Biochemist: The target is a halobacterial output domain-containing protein from Natrialbaceae.

Target sequence: MADSEQTEKQYHAASSVDLLSALSALDIEFLTVSDQRVLIIYARSILNVDVNTGDIQSADALEVTVLDHDPSGGINHPHGLITRVIDQIDETAGSDLSPVS

Starting minibinder: MSIREFLRFIRENPGIDYPEVMEKAAREYRGSGLSREFIEKAARYMGRLASRLARLAEEGDERLARLVESFIEIIAEVLGPDLFNAIAEAVARQ

This is the structural model for those sequences.
């Protein structure tokens, strides 16, 4: 599968990330499913964030999955949705999210 | 209707406006302990996933279809059986 068509990506945080605070500060619409899972709407697409270590207010490891990609939101490939939202979260939270691979 | 029967129904019925039907059913539902805003948003997201599932089933992309099904199941569980059944009945009336 081409990298641009990747629909999921895993990340580790050097310092814990408060996902709810970051998403709120970014005015990104989200739905809290559990202490370890949040669904977000981003660029007209739907993404899932699954916290593998910690919880959604103190995440140390997470996985982002594209559930419904709508290119009319301006991002043509699923991987771009993931990297763009992670970059915004990093910038807002001051975290250091690094891809696992 | 069980969640399994519901997922099969979605796969077989791609012409339904799932987000609109599900959100409307959630909006009209009474008796949930969850907030109105939450259940309407969750129903809309489940509807978008249902539309995605129907498209993926038509395309034969079973890996992504099963992934989407798993997320629909999670949202249905969060909503609870009574609200889920109300939504499923509204969908079936289409």
């Amino acid at each position: 599968m081409a990298d641009s068509e990747q629909t999921e990506k895993q990340y580790h945080a050097a310092s814990s990330v408060d996902l709810l605070s970051a998403l709120s500060a970014l005015d990104i619409e989200f739905l809290t499913v559990s202490d370890q899972r949040v669904l977000i709407i981003y660029a007209r697409s739907i993404l899932n964030v699954d916290v593998n270590t910690g919880d959604i207010q103190s995440a140390d490891a997470l996985e982002v999955t594209v559930l419904d990609h709508d290119p009319s939101g301006g991002i043509n490939h699923p991987h771009g949705l993931i990297t763009r939202v992670i970059d915004q979260i990093d910038e807002t939270a001051g975290s250091d999210l690094s891809p696992v691979s | 209707m069980s969640i399994r029967e519901f997922l099969r129904f979605i796969r077989e019925n791609p012409g339904i406006d799932y987000p609109e039907v599900m959100e409307k059913a959630a909006r009209e539902y009474r008796g949930s302990g969850l907030s109105r805003e939450f259940i309407e948003k969750a129903a809309r997201y489940m509807g978008r996933l249902a539309s995605r599932l129907a498209r993926l089933a038509e395309e034969g992309d079973e890996r992504l279809a099963r992934l989407v099904e798993s997320f629909i199941e999670i949202i249905a569980e969060v909503l609870g059986p009574d609200l889920f059944n109300a939504i499923a009945e509204a969908v079936a009336r289409q």

Structural biologist: All structures and outcomes here are model predictions, plausible but never measured.

Biochemist: The first step substitutes Y45->L, R52->M and R55->L in the binder's third helix. What happens?

Structural biologist: The old residues have no assignable contacts, since the starting design cannot be placed reliably on the target. The variant ranks worse. It is just as hard to place, so contacts offer no explanation.

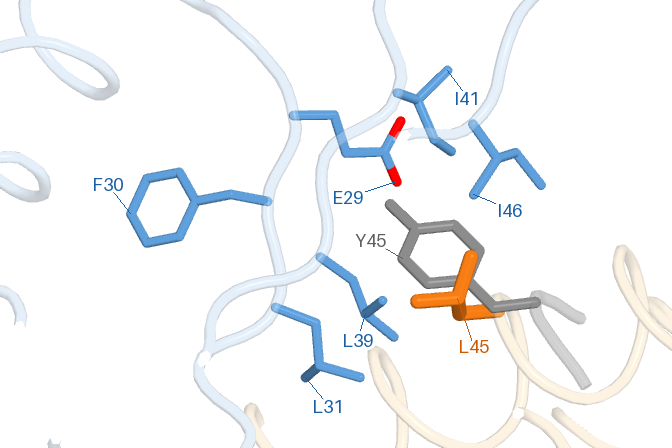
Binder Y45->L near target L31, I41 and I46, with the old side chain gray, the new one orange and target residues blue. Only one of the repeated predictions is pictured each time, with dashes for its possible hydrogen bonds; the description keeps to bonds found in a majority of the models.

Biochemist: What about Y45->I with V78->T, in the fourth helix?

Structural biologist: Again, neither old residue has a known partner. This pair ranks far better and becomes the parent, the design that further substitutions build on. A defined pose appears: I45 nestles against target L31, I41 and I46, while T78 grazes target V33. Branched, nonpolar isoleucine plausibly suits that hydrophobic strand surface, though either substitution could be responsible.

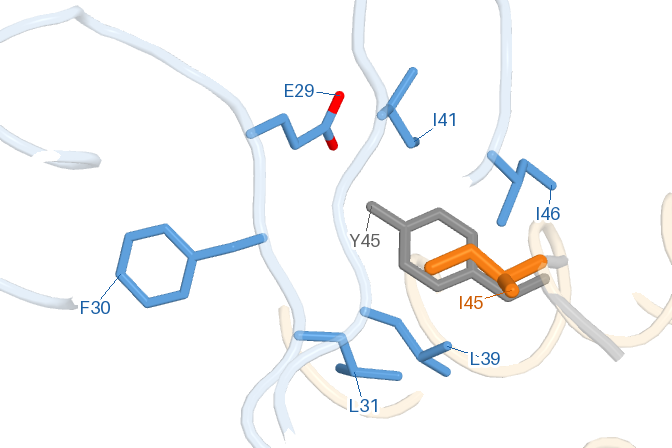
Binder Y45->I with target L31, L39, I41 and I46.

Biochemist: And A42->W, V68->Y and F71->H?

Structural biologist: Binder A42 rests on target L31, V68 brushes target L67, and F71 lies against target R37, L39, N48 and L67. Computed binding goes down. Y68 hydrogen-bonds to the target's L67 backbone, but W42 only skims L31 and H71 keeps just L67. The lost nonpolar packing may outweigh the new bond.

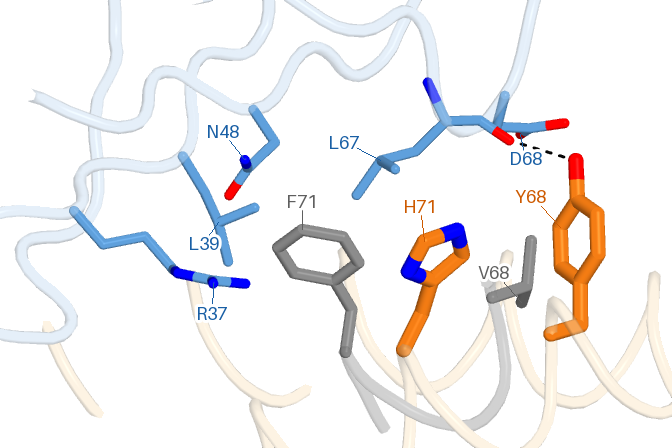
Binder F71->H and V68->Y with target R37, L39, N48 and L67.

Biochemist: How do I45->V and R52->L fare?

Structural biologist: I45 covers target L31, I41 and I46, while R52 hydrogen-bonds to the target's L67 backbone and leans on its D68. The predicted loss is large. Shorter V45 reaches only L31, and L52 stays against D68 but has no side-chain donor for the bond. Binder K41 also loses its bond to the target's F30 backbone. Any of these could contribute.

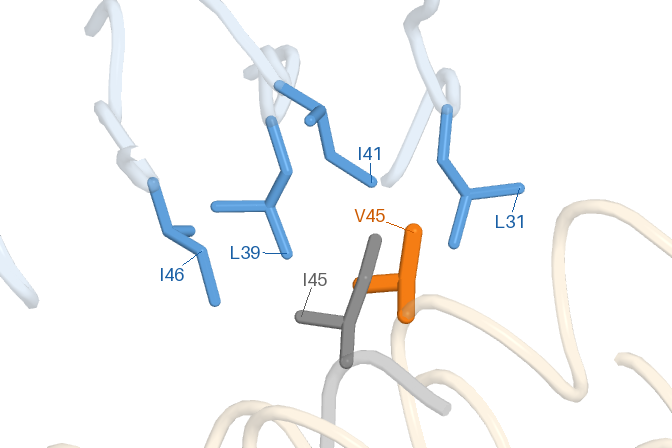
Binder I45->V with target L31, L39, I41 and I46.

Biochemist: Next come K41->F, R52->E and I74->V.

Structural biologist: Besides bonding to F30, binder K41 touches target E29 and L31. R52 holds the target's L67 backbone, and I74 meets target V33 and R37. The variant scores far below the parent, with no dependable pose. Removing backbone-binding donors and putting a negative charge near target D68 are plausible causes.

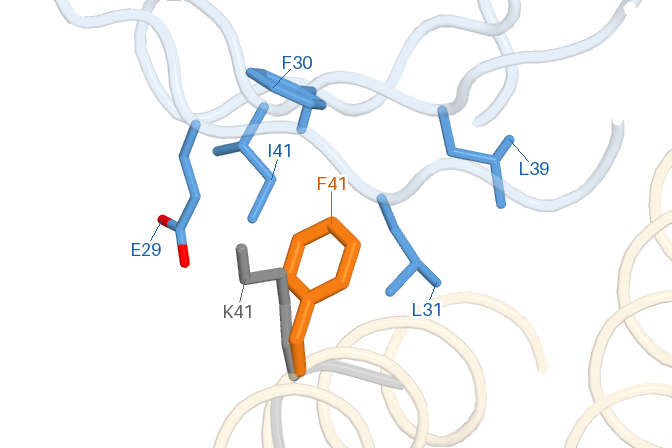
Binder K41->F laid onto the parent's pose, near target E29, F30 and L31.

Biochemist: What of A42->E with R63->H?

Structural biologist: A42 sits against target L31, and R63 has no lasting partner. Predicted affinity decreases sharply, and the binder's placement becomes uncertain. A carboxylate beside that leucine may be costly, although the histidine's share is unknown.

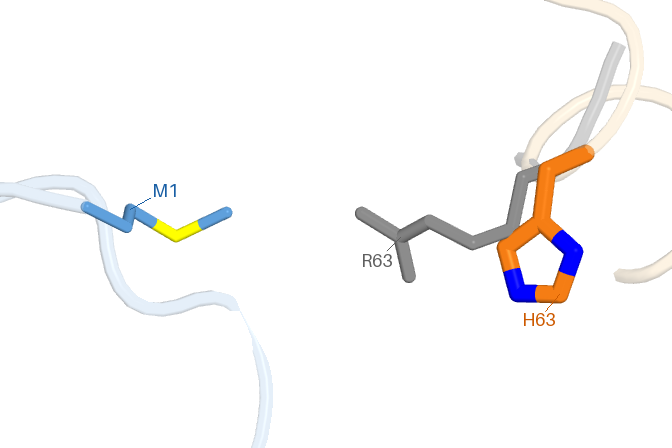
Binder R63->H laid onto the parent's pose, with target M1.

Biochemist: And F71->L alone?

Structural biologist: The ring contacts target R37, L39, N48 and L67. Leucine brings a predicted gain, making this the parent. It keeps those partners except N48. Binder I75 moves from target L39 to L31, and I45 leaves target I46. A smaller nonpolar group perhaps lets the helices settle differently, but the contacts do not clearly explain the gain.

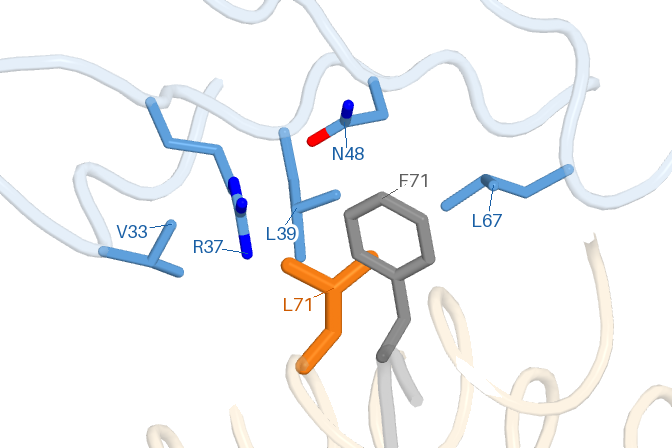
Binder F71->L with target V33, R37, L39, N48 and L67.

Biochemist: What do K41->R and R63->K do?

Structural biologist: In this parent, K41 touches target E29 and bonds to the F30 backbone, while R63 forms a salt bridge with target E8. Computed binding is about unchanged, so the parent stays. R41 keeps the backbone bond and adds a salt bridge to E29, whereas K63 lets go of E8. The effects may cancel, or both may be small.

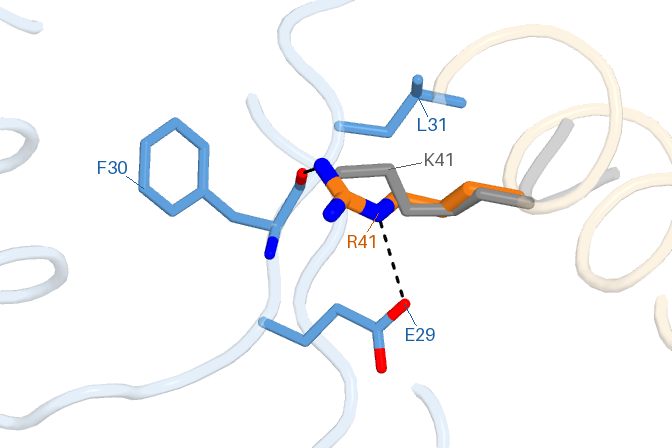
Binder K41->R with target E29, F30 and L31.

Biochemist: Then L49->V, R63->H and L67->D?

Structural biologist: The binder's L49 and L67 both press against the target's own L67, and R63 pairs with target E8. This ranks far worse. V49 merely brushes target I46, H63 and D67 find no steady partners, and K41's backbone bond disappears. Stripping the nonpolar cover from target L67 is one likely cost.

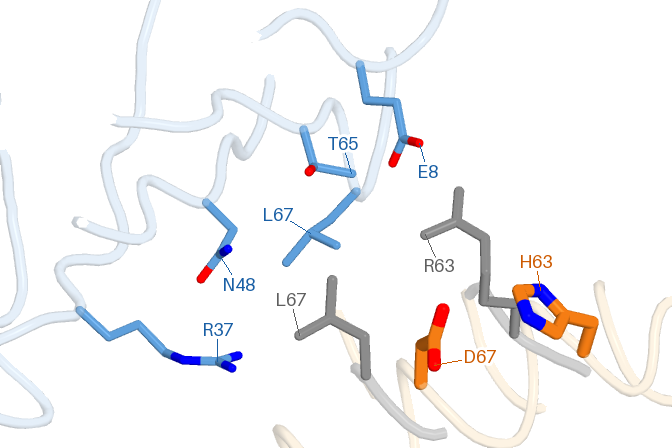
Binder L67->D and R63->H with target E8, T65 and L67.

Biochemist: How about L64->F, in the fourth helix?

Structural biologist: L64 lightly touches target T65, V66 and L67. Computed binding goes down steeply. Yet F64 sits more firmly against T65 and L67, so the contacts do not account for the drop.

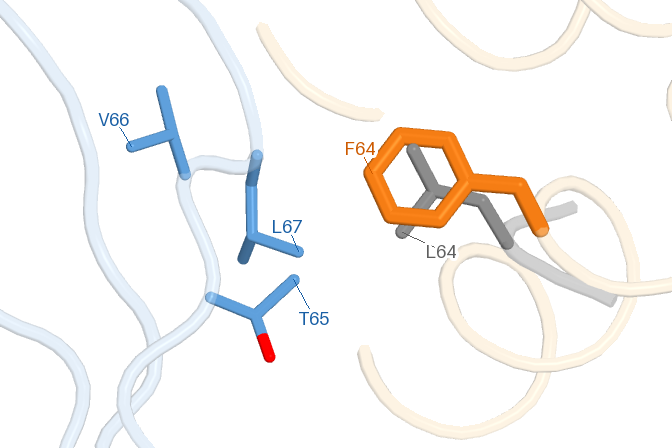
Binder L64->F with target T65, V66 and L67.

Biochemist: What happens with R44->H, R48->W and I75->L?

Structural biologist: Binder R44 forms a salt bridge with target E29. R48 forms one with target D68, lies along target I46 and bonds to the backbone of the target's R44. I75 touches target L31. The result is a large predicted loss, with no trustworthy pose. Giving up both arginines beside acidic residues may contribute.

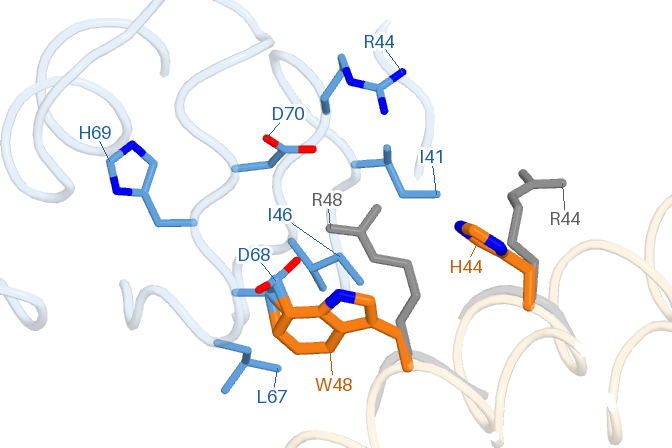
Binder R48->W and R44->H with target I41, R44, I46 and D68.

Biochemist: And F38->Y, L64->F and L71->F together?

Structural biologist: F38, in the third helix, rests on target L31. L64 skims target T65 through L67, and L71 meets target R37, L39 and L67. The combination scores above the parent and replaces it. The pose shifts: Y38 stays on L31, F71 retains only L67, and F64 has no steady contact. Binder I45 gains target L39 and I46, and I74 gains L39, although the E8 salt bridge is among the losses.

Separately, phenylalanine ranks below leucine at both 64 and 71, so their effects seem to depend on context. No variant isolates Y38.

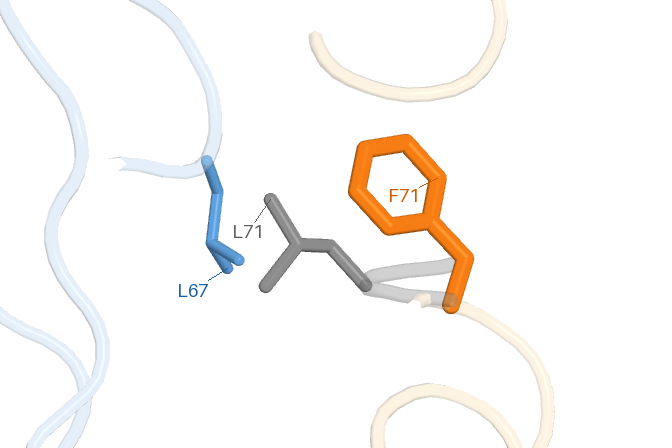
Binder L71->F beside target L67, with the old binder laid onto the new pose.

Biochemist: What about R52->D and T78->F?

Structural biologist: R52 still bonds to the target's L67 backbone beside D68, and T78 contacts target V33. This ranks far worse, and the model cannot settle on a pose. Aspartate cannot donate that bond and may repel D68, while phenylalanine may crowd V33.

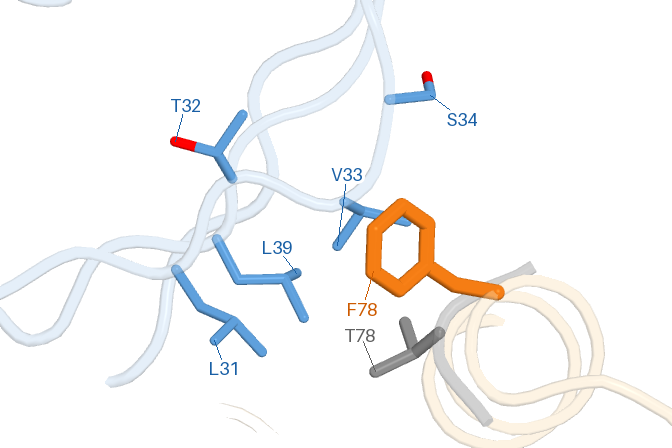
Binder T78->F laid onto the parent's pose, near target L31, V33 and L39.

Biochemist: Now I45->M with R48->H?

Structural biologist: I45 lies among target L31, L39, I41 and I46, and R48 engages the target's R44 backbone, I46 and D68. Predicted affinity decreases greatly. In a shifted pose, M45 trades I46 for F30, and H48 touches target I41 and I46 without arginine's polar bonds. Binder F71 also leaves target L67. The rearrangement may be costly, but neither substitution is isolated.

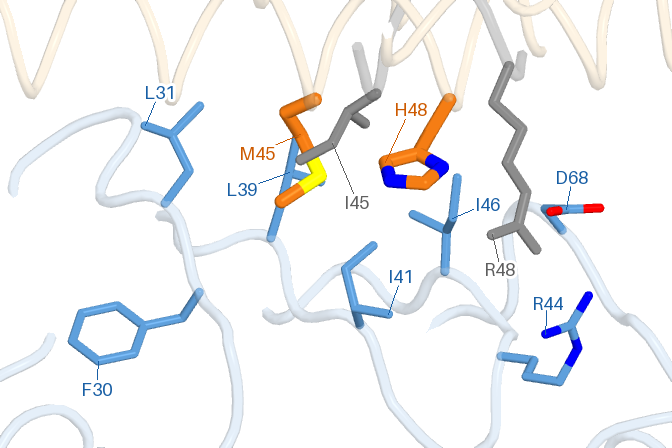
Binder I45->M and R48->H with target F30, L31, I41, I46 and D68.

Biochemist: And I45->W by itself?

Structural biologist: It replaces the same isoleucine on target L31, L39, I41 and I46. The variant scores far below the parent. Tryptophan spreads onto target E29, F30 and I40 but leaves I46, and the pose shifts. Binder R48 swings to target E29, abandoning the target's R44 backbone and I46. The large ring probably displaces its neighbors, despite its broader footprint.

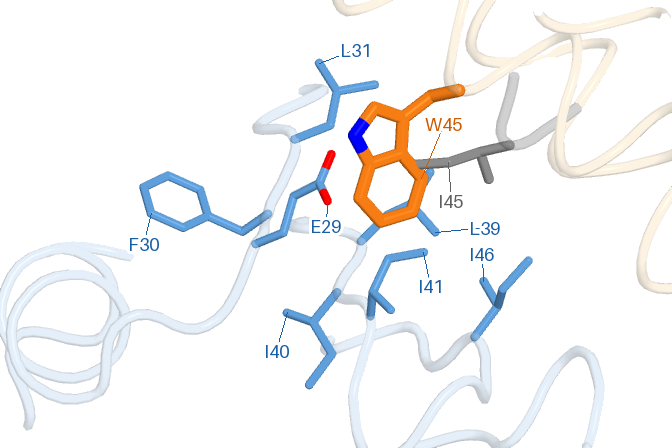
Binder I45->W with target E29, F30, L31, L39, I41 and I46.

Biochemist: How do R44->W, I45->F and R48->Q compare?

Structural biologist: Binder R44 pairs with target E29, I45 fills the hydrophobic patch, and R48 reaches target D68, I46 and the R44 backbone. The variant ranks about level, so the parent stays. The pose shifts, with W44 on target E29 and I41, F45 covering what tryptophan does, and Q48 on I41. Binder Y38 gains a bond to the target's T32 backbone, while R52 loses its backbone bond. New aromatic packing may offset the missing polar interactions.

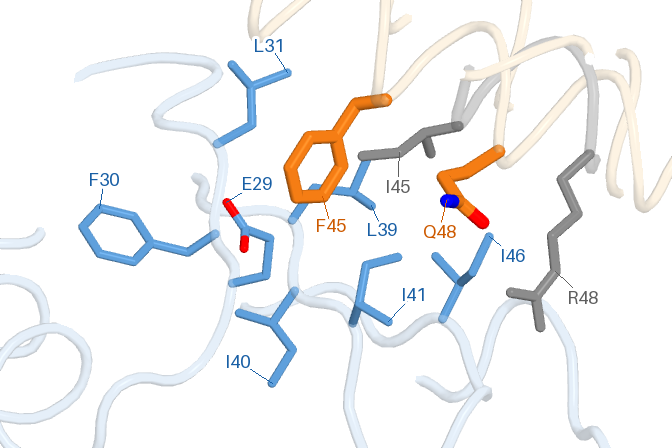
Binder I45->F and R48->Q with target E29, F30, L31, L39, I41 and I46.

Biochemist: Which design is best overall?

Structural biologist: The one carrying F38->Y, Y45->I, L64->F and V78->T, with position 71 back at phenylalanine. It ranks far better than the start, and its interface is predicted with confidence.

Final sequence: MSIREFLRFIRENPGIDYPEVMEKAAREYRGSGLSREYIEKAARIMGRLASRLARLAEEGDERFARLVESFIEIIAETLGPDLFNAIAEAVARQ

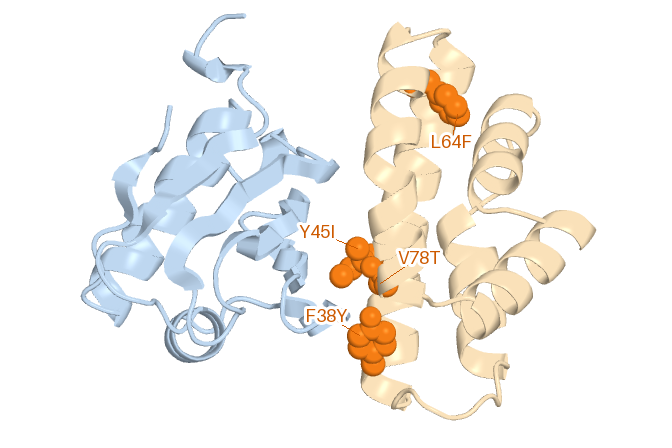
The whole final complex, with the target pale blue, the binder pale orange and side chains that differ from the start as orange spheres.

Biochemist: So what does this target want from a binder?

Structural biologist: The predictions favor nonpolar side chains on its strands, with charged residues around them. Binder I45 is central, covering target L31, L39, I41 and I46. Y38 adds to L31, while L49, F71 and I74 cover target L67, and small T78 meets target V33. Position 71 accepts leucine or phenylalanine, depending on its surroundings.

At the rim, they favor long, positive side chains: lysine or arginine at 41 for the target's F30 backbone, R44 for target E29, and R48 and R52 for target D68 and nearby backbone. Binder E73 and E77 pair with target R37. The arginines at 44 and 48 appear replaceable when accompanied by aromatic repacking.

They disfavor tryptophan at 45 and, though only seen in combinations, shorter residues at 45 or 49, acids at 42 or 67, and any tested replacement of R52. Extra contacts alone do not guarantee a predicted gain.